Substitutions in a nanobody against a DUF6894 domain-containing protein

Target, a DUF6894 domain-containing protein from Sphingomonadaceae: MALYYFHLHECGQALEDLEGVECASLDEALEIARANARDVMIGELRQGKLCFNWSISVADASAQEVARLRFRDAVTIT

Starting nanobody (VHH), numbered sequentially along the chain: QVQLVETGGGLVQPGGSLRLSCTASGFTVSDYMMTWYRQAPGKQRELVAVIWRVGSHTNYTDSVRGRFTISRDNTKNMVYLQMNSLKPEDTAVYYCNVFGTDSWGQGTQVTVSS

Predicted complex (target, then binder):
């Protein structure tokens, strides 16, 4: 188990994760990040909008960014 | 019929603390991304804190980080906002909400004044 932090970045703003989440692997952390991105997009769509400039920075306990998920990469557009 | 009722607001001196409560009915708070917003007079409603559905982690806007804590109690179907080290700038009506919905309660007034 390792502690991962999920920092939400939007068009000129950032929301920092101060508590973190214990995950068994980076793969589990990335699954959480995808679900979080989709939850934000669902909320935006309820308001008739969608901004693809959002991203989630996944950092480890050393504050090192180990992955970055763009919201457009959490969905398939067809 | 989704309802959200905010309580716990009041008048407090700078440096004080308040705990806001949000009672949810008609849905289960753990199934949603839950939020606290605030609106000061003459200003737009602004997002303050988020508790995420997946992972149950939390995010905060810069102006409240380190002072406010969002949490939830799934057995009581409630969401909380613990506010410490309150400043006059925190004066506002506070609302809890399901992110992305227009189902707003009446809110609870927080006034920080000497």
């Amino acid at each position: 188990m390792a502690l991962y932090y999920f920092h939400l970045h939007e068009c000129g703003q950032a929301l920092e994760d101060l508590e973190g989440v214990e995950c068994a692997s980076l793969d589990e952390a990335l699954e959480i990040a995808r679900a979080n991105a989709r939850d934000v997009m669902i909320g935006e769509l309820r308001q008739g909008k969608l901004c693809f400039n959002w991203s989630i920075s996944v950092a480890d306990a050393s504050a090192q960014e180990v992955a970055r998920l763009r919201f457009r990469d959490a969905v398939t557009i067809t | 019929q989704v309802q959200l009722v905010e309580t716990g607001g009041g008048l407090v001196q700078p440096g004080g603390s308040l705990r806001l409560s949000c009672t949810a009915s008609g849905f289960t708070v753990s199934d949603y991304m839950m939020t606290w917003y605030r609106q000061a007079p003459g200003k737009q409603r602004e997002l303050v804190a988020v508790i995420w559905r997946v992972g149950s982690h939390t995010n905060y806007t810069d102006s409240v980080r380190g002072r406010f804590t969002i949490s939830r109690d799934n057995t009581k179907n409630m969401v909380y906002l613990q506010m410490n080290s309150l400043k006059p700038e925190d004066t506002a009506v506070y609302y809890c909400n399901v992110f992305g919905t227009d189902s707003w309660g009446q809110g609870t007034q927080v006034t920080v004044s000497s």

All structures, and every gain, loss or tie reported here, were computed rather than measured.

1. Met33→Ser/Gly100→His changed the binder's CDR1 and CDR3 loops. Met33 had rested on target Val40, while Gly100 had only grazed target Gly43, Arg46 and Gln47. Per the model, binding moved sharply upward, making this the best design so far. His100 lay against target Val40, Gly43 and Glu44 and made a backbone hydrogen bond to Lys49, while Ser33 just brushed target Asn36. Histidine probably filled space that glycine had left empty, though neither substitution was tested alone.

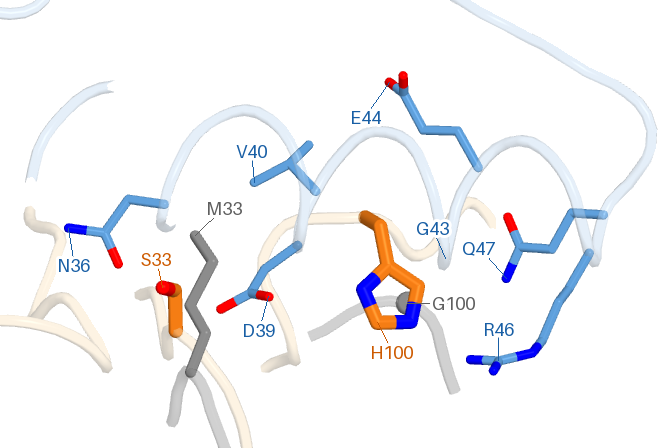
Met33→Ser/Gly100→His near target Asn36, Val40, Gly43 and Glu44, with old side chains gray, new ones orange and target residues blue. Here and below, any dashes link polar atoms that lie close in one sampled model; the description keeps to bonds found in a majority of the models.

2. The binder was altered by Asp102→Glu, at a CDR3 residue that had touched target Lys49. Its predicted grip loosened, and Asp102 stayed. Glu102 instead lay against target Gln47 and made a backbone hydrogen bond to it. With the charge unchanged, the extra length may have fitted less well.

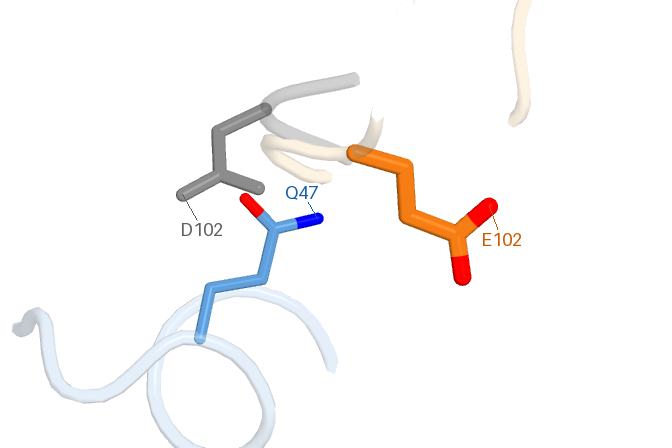
Asp102→Glu beside target Gln47, with the old binder laid onto the new pose.

3. Tyr32→Arg replaced a CDR1 residue that had no lasting target contact. The substitution greatly weakened predicted binding and was set aside. Arg32 sat near target Arg46, so repulsion between the positive charges may have contributed in this setting.

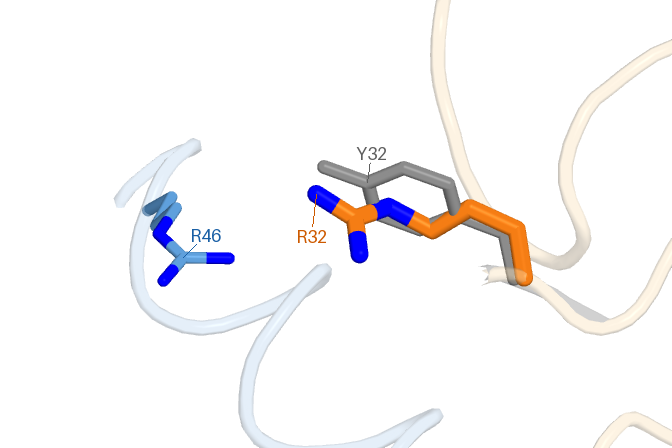
Tyr32→Arg beside target Arg46.

4. Arg53→Ala shortened a CDR2 residue that had formed a salt bridge with target Asp39. The variant was dropped, as it was predicted to bind far worse. Ala53 scarcely reached target Asn36, and losing the charge pair was the likely cost in this design.

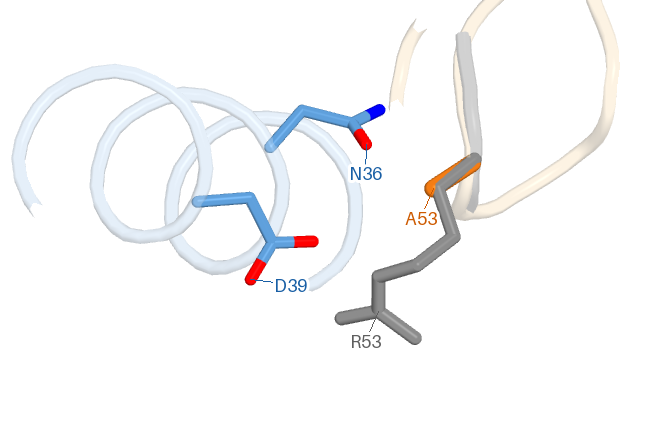
Arg53→Ala near target Asn36 and Asp39.

5. Tyr32→Arg/Arg53→Ala replaced both the unengaged tyrosine and the partner of target Asp39. Modelled binding moved steeply downward from the best design so far, and the pair was discarded. Arg32 took over the salt bridge to Asp39 but remained near target Arg46, and binder Leu47 lost contact with target Trp54. A replacement bridge was apparently not enough here.

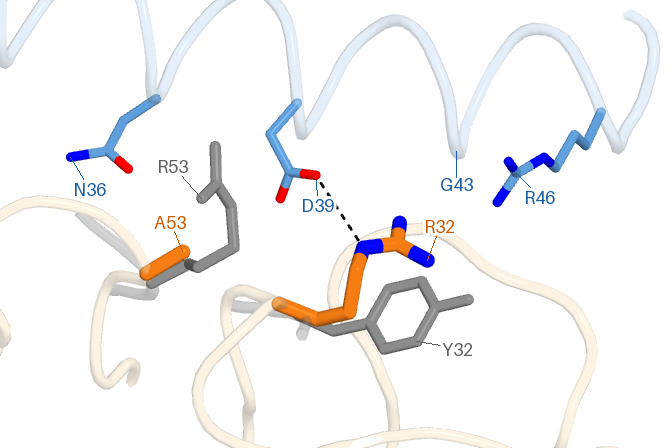
Tyr32→Arg/Arg53→Ala near target Asn36, Asp39, Gly43 and Arg46.

6. The binder received Arg53→Ala/Asp102→Glu, at residues that had met target Asp39 and Lys49, respectively. Its computed grip became much looser, and neither substitution was kept. Glu102 formed a salt bridge with Lys49, while Ala53 only skimmed target Asn36 and Asp39. The new charge pair seemingly could not make up for the lost one.

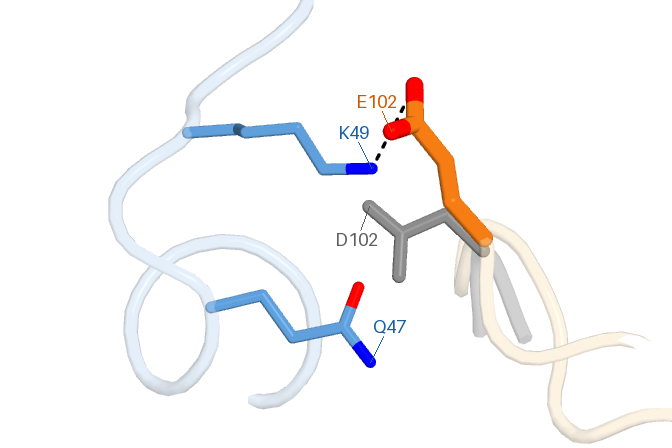
Asp102→Glu near target Gln47 and Lys49.

7. Asn59→Trp/Thr101→Gln changed CDR2 and CDR3. Asn59 had hydrogen-bonded to the backbone of target Phe6 and Leu15 and lain against Leu15 and Glu16, while Thr101 had grazed target Gln47 and Lys49. The pair severely weakened predicted binding and was rejected. The complex could not be modelled reliably, so no new contacts could be read. Tryptophan may have been too bulky for the asparagine's site, though its effect was not isolated.

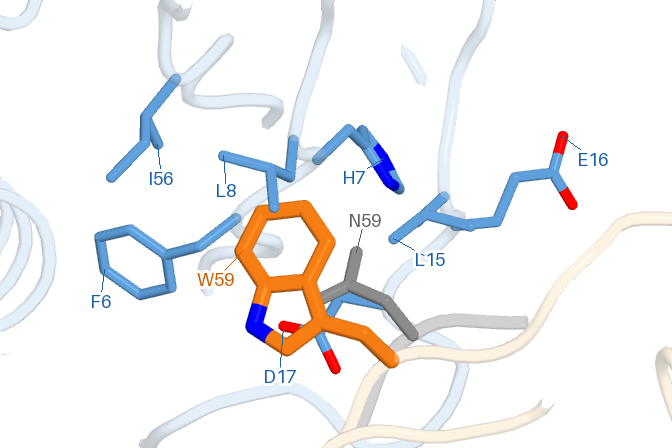
Asn59→Trp near target Phe6, Leu8, Leu15 and Glu16.

8. Trp52→Tyr exchanged a CDR2 ring that had rested on target Leu8 and Asn36. This variant was one to drop, with far worse binding expected. Tyr52 touched target Asn36 and Val40 but not Leu8, which also lost contact with binder Phe99. The smaller ring probably covered this hydrophobic patch less fully, and new hydrogen bonds elsewhere did not compensate.

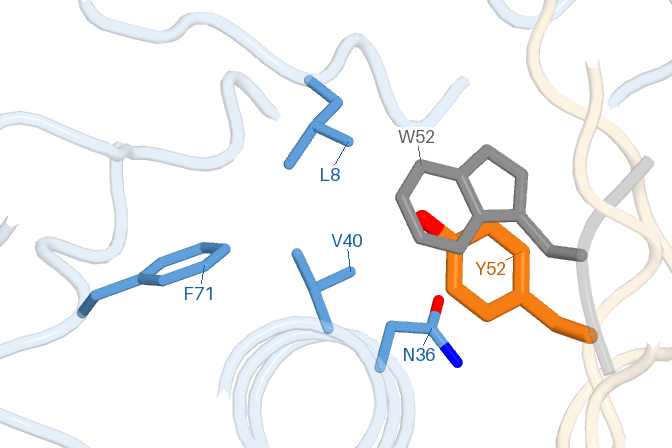
Trp52→Tyr near target Leu8, Asn36, Val40 and Phe71.

9. Asp31→Thr/Tyr32→Arg/Ser103→Pro changed three residues without stable target contacts. Per the model, binding moved upward, and this became the best design so far. Thr31 and Pro103 still made no lasting contact, and Arg32 brushed target Asp39 and Gly43. Binder Thr61 and Thr101 settled against target Leu15 and Gln47, respectively, while binder His100 left target Val40. Since Arg32 alone had fared badly, its companions may have helped by adjusting loop shape.

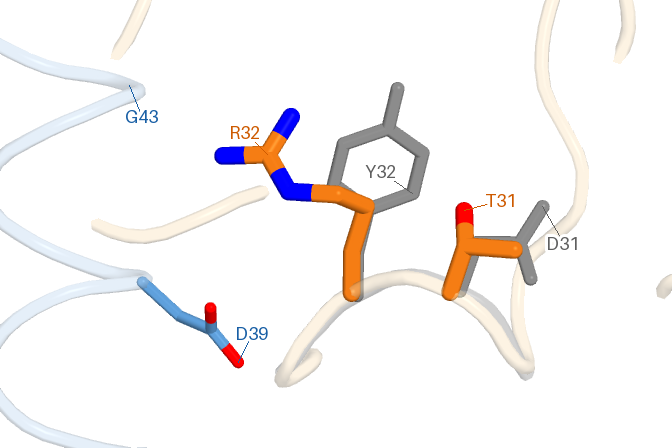
Asp31→Thr/Tyr32→Arg near target Asp39 and Gly43.

10. The binder was altered by Asn59→Gln/Thr101→Gln. Asn59 had hydrogen-bonded to the target backbone at Phe6 and Leu15, and Thr101 had touched target Gln47. The predicted grip loosened greatly, so both were retained. Gln59 kept the asparagine's contacts, and Gln101 added one with target Gly43. The contacts did not explain the loss.

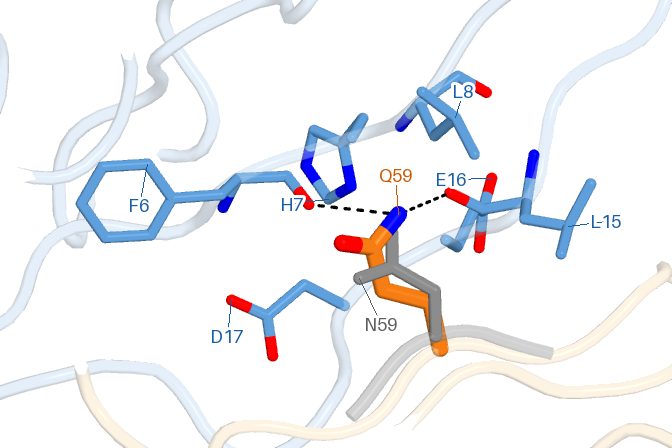
Asn59→Gln near target Phe6, Leu15, Glu16 and Asp17.

11. Arg53→Ala again removed the salt-bridge partner of target Asp39, now in a binder carrying Thr31, Arg32 and Pro103. It had essentially no effect on predicted binding, and Arg53 stayed. Ala53 hardly met the target, but Arg32 formed a salt bridge with Asp39 and hydrogen-bonded to its backbone. Arg32 probably stood in for Arg53, although a similar bridge had not sufficed in variant 5, suggesting that the surrounding loops mattered.

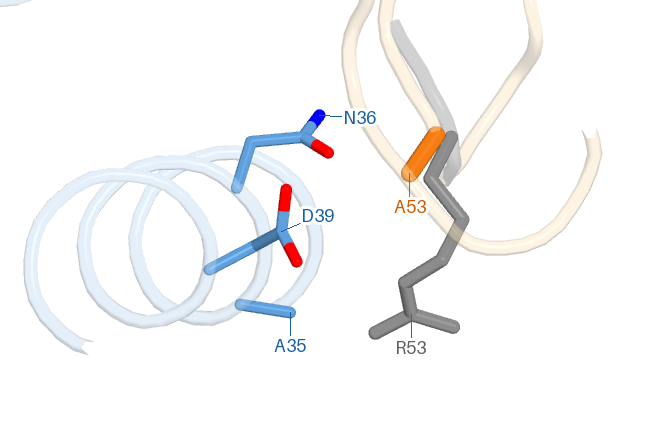
Arg53→Ala near target Ala35, Asn36 and Asp39.

12. Val50→Ile/Phe99→Leu changed two hydrophobic residues. Val50 in CDR2 had grazed target Leu8 and Leu15, and Phe99 in CDR3 had pressed on target Leu8, Val40 and Trp54. The variant was dropped for much poorer modelled binding. Ile50 reached Leu8 while Leu99 lost it, and binder His100 parted from target Glu44. Removing the ring may have unsettled CDR3, but either substitution could have been responsible.

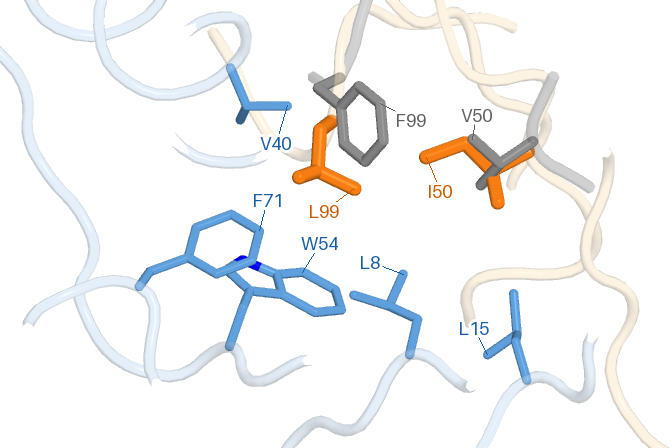
Val50→Ile/Phe99→Leu near target Leu8, Leu15, Val40 and Trp54.

13. Ser56→Gly trimmed a CDR2 residue with no persistent target contact. Computed binding moved upward, giving a new best design so far. Gly56 only brushed target Glu19, too little to explain the gain. Glycine may have allowed a more relaxed turn in the loop.

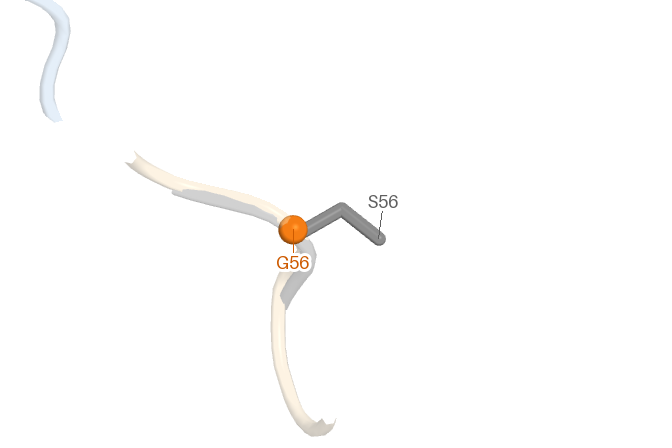
Ser56→Gly, with no target residue close enough to be drawn.

14. The binder received Arg53→His/Asn59→Met, at the residues that had engaged target Asp39 and the backbone of target Phe6 and Leu15. Its modelled grip slackened greatly, and the pair was discarded. His53 only grazed target Asn36. Met59 spread across target Phe6 to Leu8 and Leu15 to Asp17 without hydrogen bonding. Broader packing apparently could not replace the polar contacts lost at the two positions.

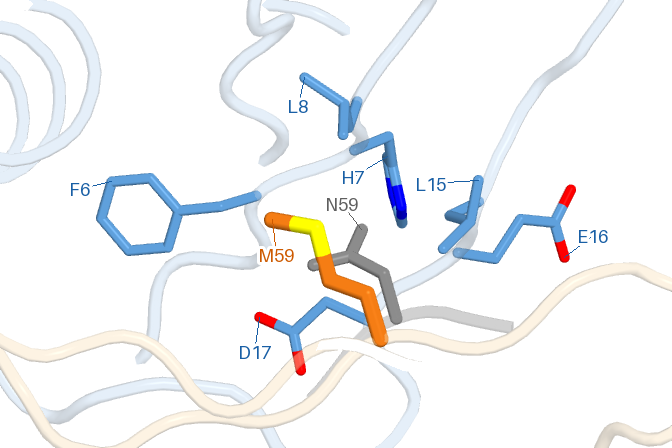
Asn59→Met near target Phe6, His7, Leu8, Leu15, Glu16 and Asp17.

15. Thr58→Ser removed a methyl group from a CDR2 residue that had hydrogen-bonded to target Glu19. It left predicted binding about the same, and Thr58 stayed. Ser58 made only glancing contact with target Glu16 to Glu19, suggesting that the hydrogen bond had contributed little.

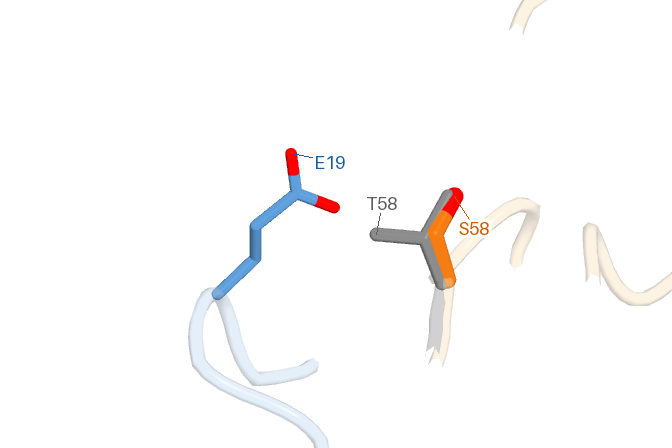
Thr58→Ser beside target Glu19.

16. Phe99→Tyr added a hydroxyl to the CDR3 ring that had lain against target Val40 and Trp54. The variant was dropped, being predicted to bind far worse. Tyr99 kept both contacts, so lost packing did not account for the result. Placing a polar group in a largely hydrophobic site may have been costly.

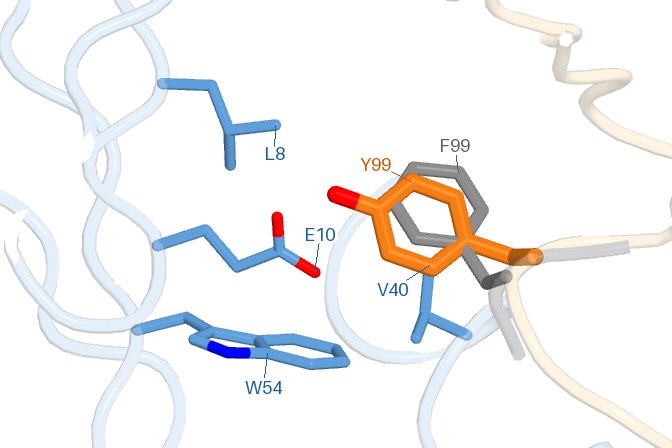
Phe99→Tyr near target Leu8, Glu10, Val40 and Trp54.

The best design overall came from variant 13 and was predicted to bind far better than the start. It carried Asp31→Thr/Tyr32→Arg/Met33→Ser/Ser56→Gly/Gly100→His/Ser103→Pro.

Final sequence: QVQLVETGGGLVQPGGSLRLSCTASGFTVSTRSMTWYRQAPGKQRELVAVIWRVGGHTNYTDSVRGRFTISRDNTKNMVYLQMNSLKPEDTAVYYCNVFHTDPWGQGTQVTVSS

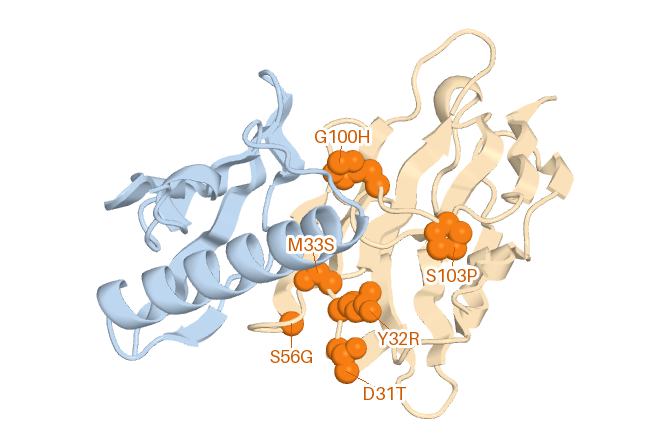
The whole final complex, with the target pale blue, the binder pale orange and side chains that differ from the start as orange spheres.

Against this target, the predictions favored large hydrophobic rings, binder Trp52 and Phe99, over target Leu8, Val40 and Trp54. Around them they favored a compact amide, Asn59, against the backbone of target Phe6 and Leu15, an arginine paired with target Asp39, and the short acid Asp102 near target Lys49. His100 against target Glu44 was favored together with a small Ser33. Positions with little direct contact also counted: Gly56 was preferred, and Arg32 was favored only alongside Thr31 and Pro103.

The predictions argued against tyrosine at binder position 52 or 99, glutamate at 102, and removing Arg53 unless the loops let another arginine stand in. Every variant with a larger residue at 59 also fared much worse, although each carried a second substitution.